# Designing a minibinder against L-aspartate 1-decarboxylase

How does a small protein hold on to a stretch of exposed backbone? Amide and carbonyl groups need hydrogen-bond partners, which water already supplies, while the nonpolar side chains around them need a surface of matching shape. That was the problem posed by a site on L-aspartate 1-decarboxylase from Mucilaginibacter sp. OK283.

The target sequence: MLIVLKSEIQHILVTAVDPSGEDFLQLDEAILVAAKILENEKVLICSQANGARIETYVRKATSGDGTCCISGPATKLMTKGDRIGIMTFAQWGTNDSRSGYPVIINAGKGIR

The starting binder, 84 residues long: HRAASVEVLSEETYELRDEASGRTATATIRLERLRDEDGREEGAIRLVLHLFADDGVLPSSFFEQAADYAAEAVERAEALEAQQ

The predicted pose of the binder on its target:
């Protein structure tokens, strides 16, 4: 069994945090579609500010303008205004090679 | 370990506009394939999407437009390979 990178979003802006909420990452539906990430998918989020790496689950934000809201325990290490990375992984079979994967999105402001 | 090179199959840049806010951005859609040092193809076509806005604000419409352009690019690349 191989676990490989399926999708990565780099430098995405945390738009809100909810320290009292349940443990999830709420992400704008358009971002999910572009990155080919499903609701309830497990993700690894990584802070650009301090290098923290936290596993959480994705929930859809159906009407946000680029919403990236961290809820629950992860807010101890990540806050509004942070740039974070979001990674998802897939389990590959013996001939599991599909065009268009991995999907890598850089969402940084004018910086490559 | 074989040395690999990155072959750029296509790279196109599009101007994006969010009508609600008047914001603009660019999206660069880049399709890549890794090749070993013998020039053999390694793996599937990899999708790299770069979204750039001066102020770093990316409304959902930018991701929607970029995803549409990316899907078209992948379809074109797959169609060309299937015809070889």
């Amino acid at each position: 069994m191989l676990i490989v990178l399926k999708s990565e979003i780099q430098h995405i802006l945390v738009t809100a945090v909810d320290p009292s909420g349940e443990d999830f990452l709420q992400l704008d539906e358009a971002i999910l579609v572009a990155a080919k990430i499903l609701e309830n998918e497990k993700v690894l989020i990584c802070s650009q500010a301090n290098g923290a790496r936290i596993e959480t689950y994705v929930r859809k934000a159906t009407s946000g303008d680029g919403t990236c809201c961290i809820s629950g325990p992860a807010t101890k290490l990540m806050t509004k205004g942070d740039r974070i990375g979001i990674m998802t992984f897939a389990q590959w079979g013996t001939n599991d090679s599909r065009s268009g994967y991995p999907v890598i999105i850089n969402a940084g402001k004018g910086i490559r | 370990h074989r040395a690999a090179s990155v072959e750029v199959l296509s790279e196109e840049t599009y101007e994006l506009r969010d009508e609600a806010s008047g914001r603009t951005a660019t999206a660069t859609i880049r399709l890549e394939r890794l090749r070993d040092e013998d020039g053999r193809e390694e793996g599937a076509i990899r999708l790299v999407l770069h979204l750039f806005a001066d102020d770093g604000v990316l409304p959902s419409s930018f991701f929607e437009q970029a995803a549409d352009y990316a899907a078209e690019a992948v379809e074109r690349a797959e169609a060309l390979e299937a015809q070889q």

At the outset, the binder's third strand ran alongside target residues G100 to N106, and its helix rested against target A30, I31 and A34. A script chose the changes, applying each set to the best design so far, which we will call the parent sequence. Every structure and binding effect here was computed, and none should be taken as an experimental finding.

Trial 1. The change R46V replaced an arginine on the binder's third strand that lay against target P102. Carrying it, the binder was predicted to attach more firmly, and this became the parent sequence. Valine kept the P102 contact. Elsewhere, binder V57 reached target T15 and G66, while some packing against target R98, S99 and G100 disappeared. Valine is short and favors strand geometry, so it may have covered the proline ring at less cost than a long, flexible, positive side chain.

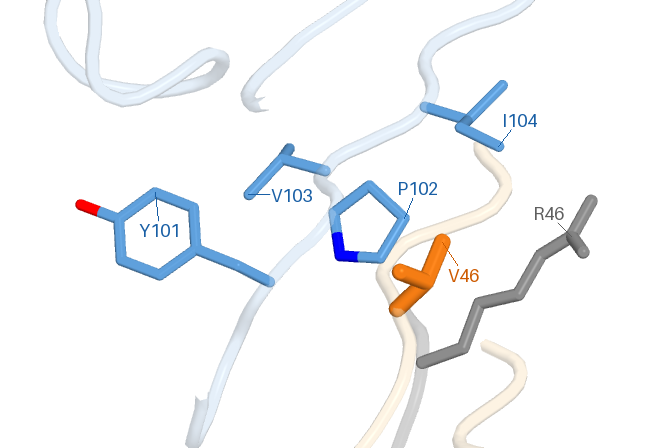
R46V beside target Y101, P102, V103 and I104, with the old side chain in gray, the new one in orange and target residues in blue. The close-ups each come from a single predicted structure, whose polar contacts are dashed; the text counts only contacts that most of the models share.

Trial 2. V46Y and L49Q altered the same strand, where the valine met target P102 and the leucine lay against target I105, its backbone bonded to target N106. The variant was expected to associate far less readily than the parent sequence. Both new side chains kept those partners, and Q49 added a backbone bond to target I104, although binder V57 lost its contacts. A polar amide against isoleucine may have been costly, but the bulky tyrosine could share the blame.

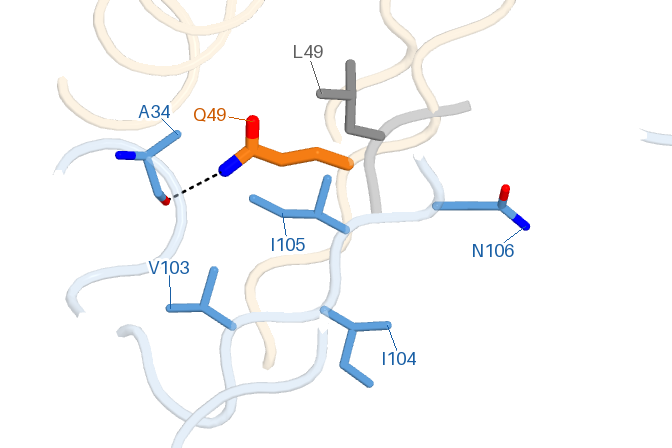
L49Q among target A34, I104, I105 and N106.

Trial 3. H1Q changed the binder's first residue, which had no steady partner, and F63L changed a helix residue seated against target A30, I31 and A34. Once both were introduced, the modelled interaction weakened greatly. The binder could no longer be placed reliably on the target. Loss of the aromatic ring seemed the likelier cause, though this pair alone could not establish that.

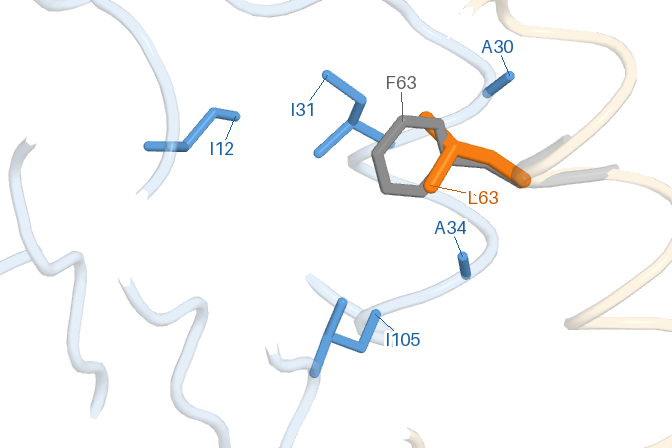
F63L near target I12, A30, I31, A34 and I105.

Trial 4. G43D replaced a loop glycine that grazed target R98. With it, L47A shortened a strand leucine that packed against target V103 and shared a backbone bond with target I104. With these changes, the binder was predicted to hold far less firmly. Its D43 only brushed target S99, and A47 made just glancing contact with target P102 to I104. Alanine was probably too small to seat the strand, and losing the flexible glycine may also have mattered.

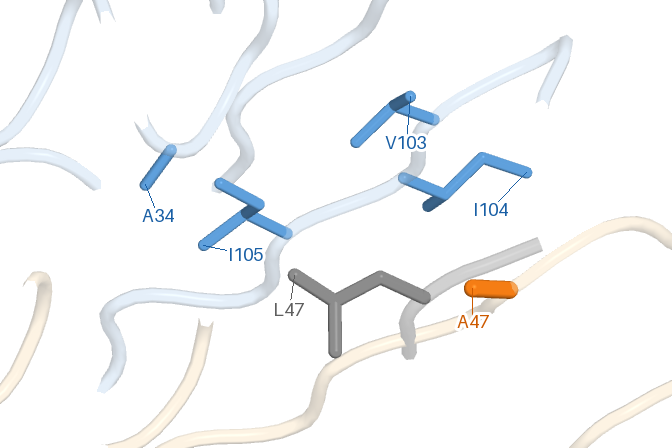
L47A beside target A34, V103, I104 and I105.

Trial 5. A44P changed a loop residue lightly touching target S99 to P102, and L51I a strand residue skimming target N106 and G108. Predicted association fell far below that of the parent sequence. Binder I51 nevertheless formed backbone bonds to both of those neighbors, while P44 grazed target R98 and binder V57 lost its contacts. Proline may have constrained the entry to the strand; in any case, extra hydrogen bonds did not guarantee a better design.

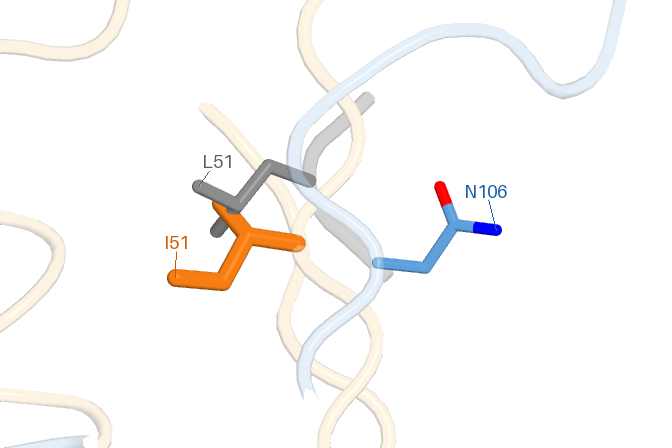
L51I next to target N106.

Trial 6. E42Y replaced a loop residue whose backbone bonded to target R98, and F63Y added a hydroxyl to the ring lying on target A30, I31 and A34. With both in place, the computed interaction weakened. Binder Y42 now rested on target W92 and Y63 kept the same helix partners, but binder V57 and S60 lost contacts with target T15, G66 and D65. The hydroxyl may have suited that nonpolar patch poorly, although its effect was not isolated.

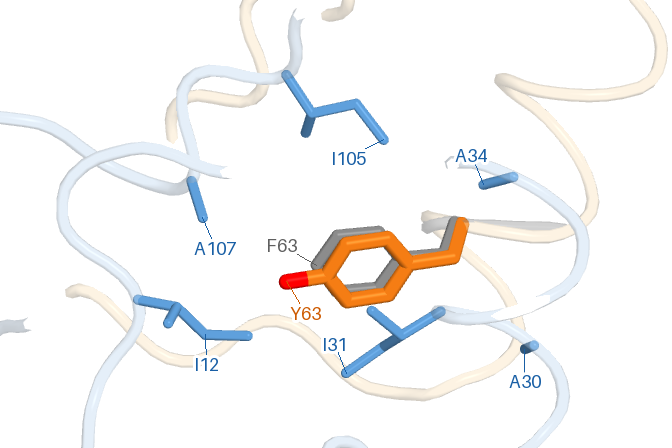
F63Y among target I12, A30, I31, A34, I105 and A107.

Trial 7. L49I and F52R both fell on the third strand. The leucine had lain against target I105 with a backbone bond to target N106, and the phenylalanine had scarcely reached target G110. Carrying the pair, the binder was predicted to attach more firmly, and both entered the parent sequence. Its I49 kept those contacts and added a backbone bond to target I104, whereas R52 only skimmed target G110 and I111. Isoleucine plausibly steadied the strand while staying nonpolar, but replacing a little-used aromatic group with a charge may also have helped.

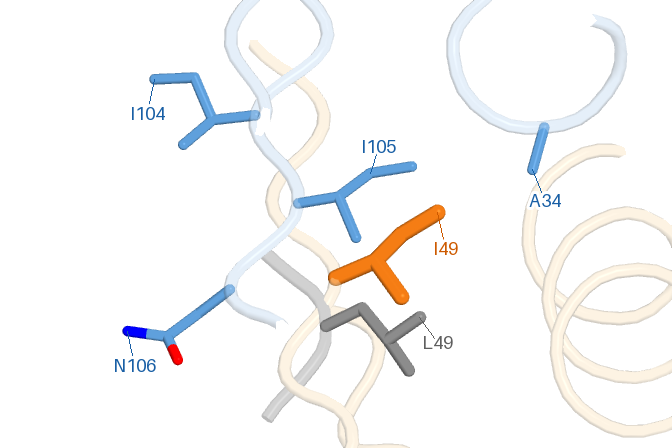
L49I beside target A34, I104, I105 and N106.

Trial 8. On the binder's helix, S60D replaced a serine hydrogen-bonded to the backbone of target G64, and F63Y again altered the ring on target A30, I31 and A34. This variant was expected to associate much less readily than the parent sequence. No dependable bound arrangement emerged. The new aspartate may have been repelled by target D28 and D65, adding to any cost of the tyrosine.

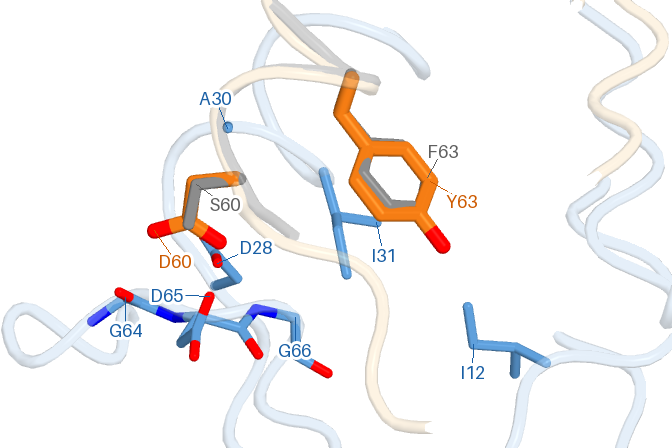
S60D and F63Y laid onto the parent sequence's pose, near target D28, A30, I31, G64 and D65.

Trial 9. L47Y enlarged the strand leucine that touched target V103 and made backbone bonds to target P102 and I104. D55L replaced a loop aspartate just within reach of target K109. Once they were introduced, the modelled interaction weakened sharply. Binder Y47 reached target K36 and bonded to the backbone of target A34, but lost the P102 bond, while L55 grazed target R83. The larger ring may have gained its contacts at the expense of strand pairing.

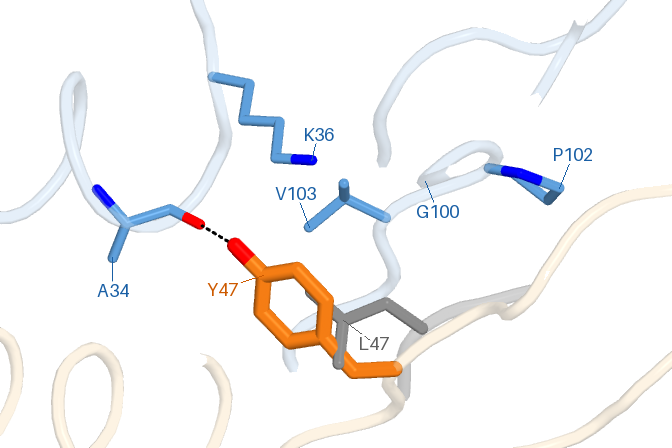
L47Y among target A34, K36, G100, P102 and V103.

Trial 10. L47Y, at the same leucine beside target V103, now came with E64K, which reversed the charge of a helix residue resting on target A30. The binder was predicted to attach less firmly. Its tyrosine touched target K36, G100 and V103 and again lacked the P102 bond, while K64 found no steady partner. The repeated loss cast suspicion on tyrosine at this position, though it had company both times.

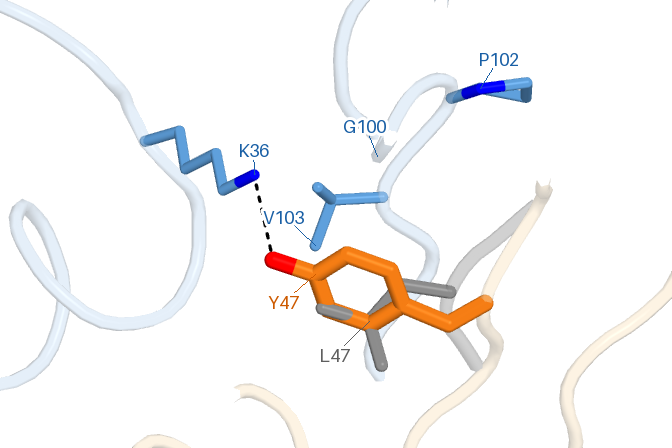
L47Y beside target K36, G100, P102 and V103.

Trial 11. A53T and D54F changed a binder loop. The alanine had shared a backbone bond with target G110, and the aspartate had lightly touched target K109, G110 and R112. The variant was expected to associate less readily than the parent sequence. Threonine lost that bond, phenylalanine made no lasting contact, and binder I45 lost its backbone bond to target G100. Removing a negative charge near two positive side chains, or reshaping the loop, could explain the decline.

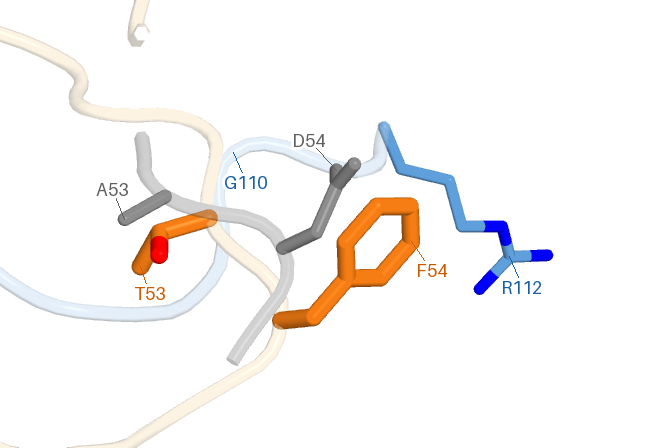
A53T and D54F near target G110 and R112.

Trial 12. F63K, on its own, put lysine in place of the ring covering target A30, I31 and A34. Once it was introduced, the predicted interaction became far weaker. The binder had no trustworthy position on the target. These nonpolar residues offer nothing to compensate a buried charge, which probably made lysine a poor substitute.

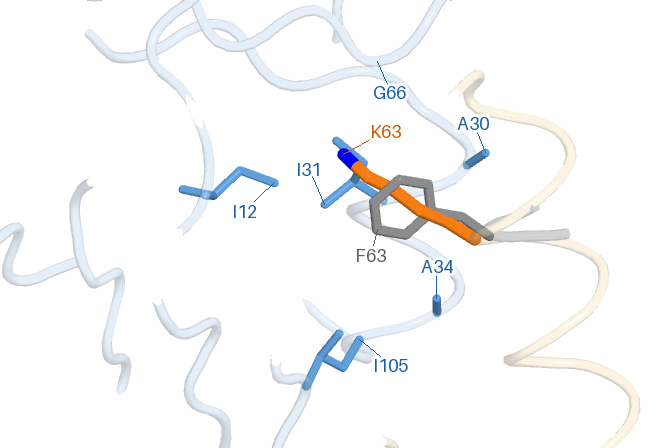
F63K laid onto the parent sequence's pose, with target I12, A30, I31, A34 and I105.

Trial 13. L51Q replaced a strand leucine whose backbone paired with target N106, and L58Y a loop leucine lying against target A107. Carrying both, the binder was predicted to attach far less firmly. Its placement was too uncertain for new contacts to be read. Both changes added polar groups and might have disturbed nonpolar packing at this end of the strand, but their effects could not be separated.

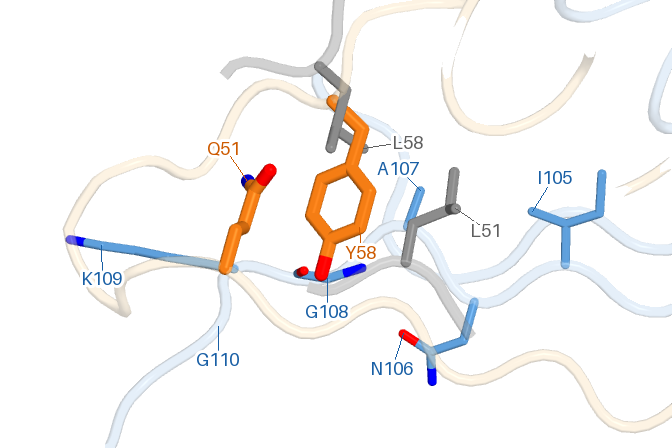
L51Q and L58Y laid onto the parent sequence's pose, along target I105 to G110.

Trial 14. L47E alone placed a carboxylate where leucine had met target V103 and paired with the backbone of target P102 and I104. The variant was expected to associate far less readily than the parent sequence. Glutamate lost all of those contacts and touched target G100 instead, and binder I45 lost its backbone bond to target Y101. Together with the alanine and tyrosine variants, this suggested that the pairing depended on a medium-sized nonpolar side chain here.

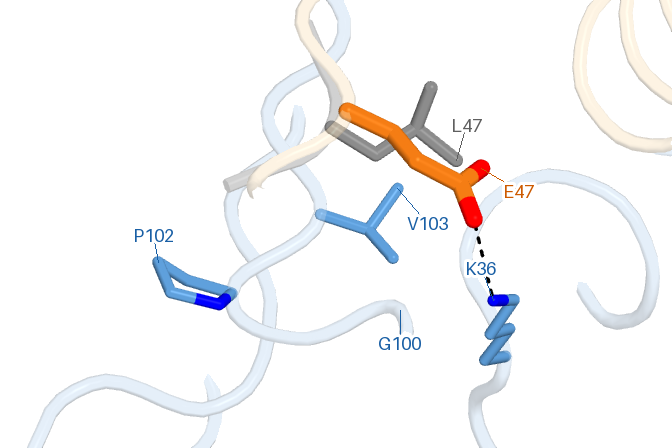
L47E near target K36, G100, P102 and V103.

Trial 15. F63L now came alone, at the helix position facing target A30, I31 and A34. With leucine there, the modelled interaction weakened greatly. Again no reliable complex emerged, so this change was enough to produce the kind of loss seen in trial 3. Nonpolar character alone was apparently insufficient, and the patch seemed to need the broad, flat ring of phenylalanine.

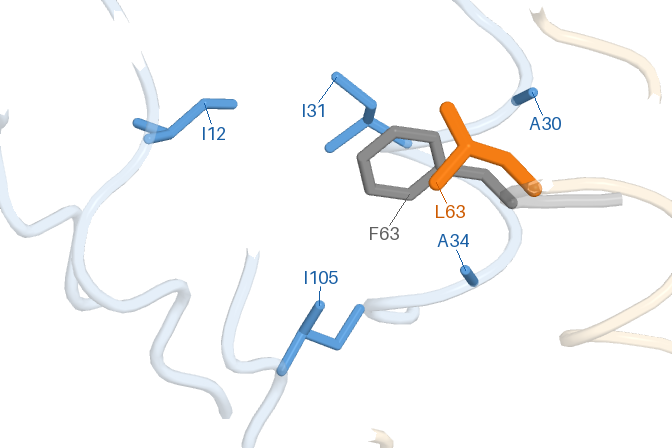
F63L facing target I12, A30, I31, A34 and I105.

Trial 16. V46Y and V48I enlarged two strand valines, the first resting on target P102 and the second just brushing target I104. So changed, the binder was predicted to hold less firmly. Yet tyrosine kept its partner, isoleucine packed more fully against I104, and binder I45 and S60 gained contacts with target S99 and D65, respectively. The contacts did not explain this result.

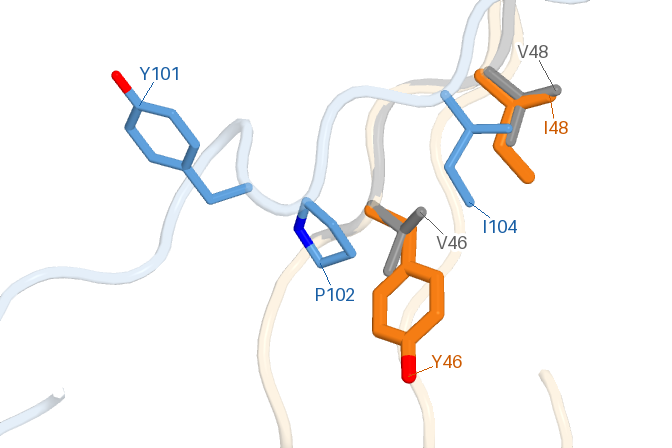
V46Y and V48I beside target Y101, P102 and I104.

Trial 17. I45F changed a strand residue with backbone bonds to target G100 and Y101, and E78R a helix residue hydrogen-bonded to target S99. The variant was expected to associate more readily than the parent sequence, and took its place. Packing replaced those bonds, with binder F45 against target Y101 and binder R78 against target S99. Binder V57 regained target T15 and G66, although binder D18 came near the like charge of target D65. Contact between the aromatic rings was a plausible benefit, but neither change could be credited alone.

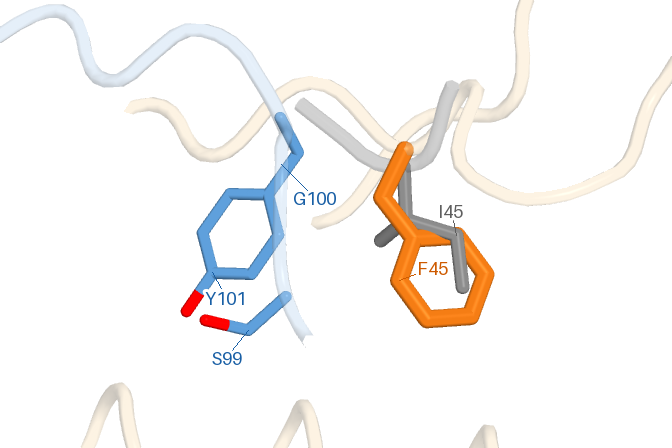
I45F beside target S99, G100 and Y101.

Trial 18. V46E replaced the strand valine on target P102, and P59L a loop proline that grazed target D65. Once both were introduced, the predicted interaction persisted about unaltered, and the parent sequence was kept. Glutamate still lay against P102 and leucine packed against D65, while binder V57 lost its contacts. Binder position 46 seemed able to accept a negative charge, unless the two changes offset one another.

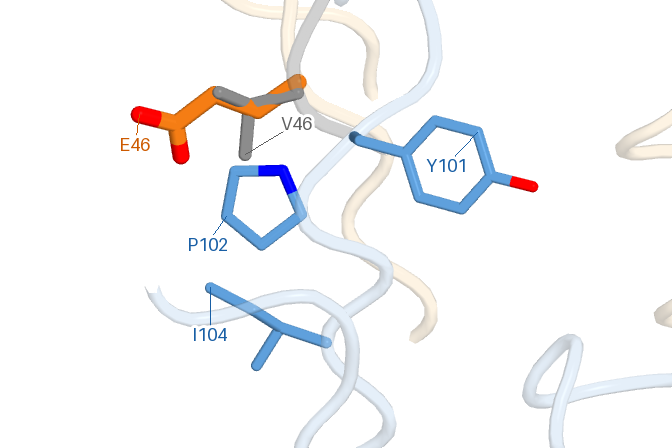
V46E near target Y101, P102 and I104.

The best design came from trial 17 and carried I45F, R46V, L49I, F52R and E78R. It was predicted to bind far better than the starting binder, with a confidently modelled interface.

Its sequence: HRAASVEVLSEETYELRDEASGRTATATIRLERLRDEDGREEGAFVLVIHLRADDGVLPSSFFEQAADYAAEAVERARALEAQQ

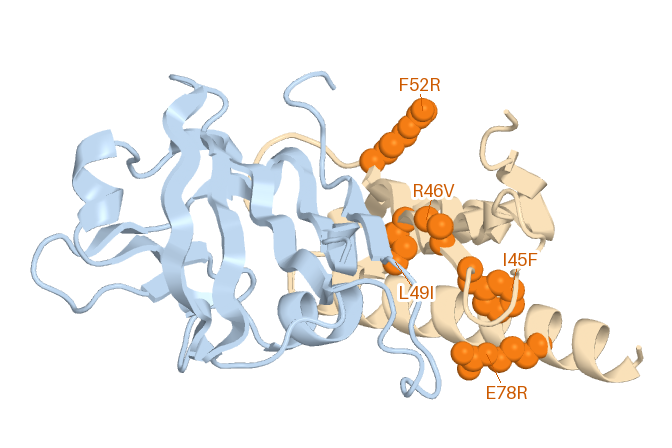
The whole final complex, with the target in pale blue, the binder in pale orange and side chains that differ from the start as orange spheres.

So what did this target want from a binder? The predictions favored a strand that paired with the backbone of target P102, I104 and N106 through binder positions 47, 49 and 51, with nonpolar side chains alongside. That meant leucine at 47 against target V103, isoleucine at 49 against target I105, leucine at 51, and valine in preference to arginine at 46, over target P102. They also favored binder F45 against target Y101, although F45 arrived together with R78, just as I49 did with R52.

On the binder's helix, the predictions strongly favored phenylalanine at 63 against target A30, I31 and A34. Nearby, the best design kept a small, neutral hydrogen-bond donor, S60, beside target D28 and D65, and a nonpolar L58 on target A107. The clearest things to avoid were leucine or lysine at binder position 63 and glutamate at 47. Paired changes also argued, less directly, against tyrosine at 46, 47 or 63, alanine at 47, glutamine at 49 or 51, and aspartate at 60. Added contacts alone were a poor guide, and every predicted improvement left binder L47 and F63 in place.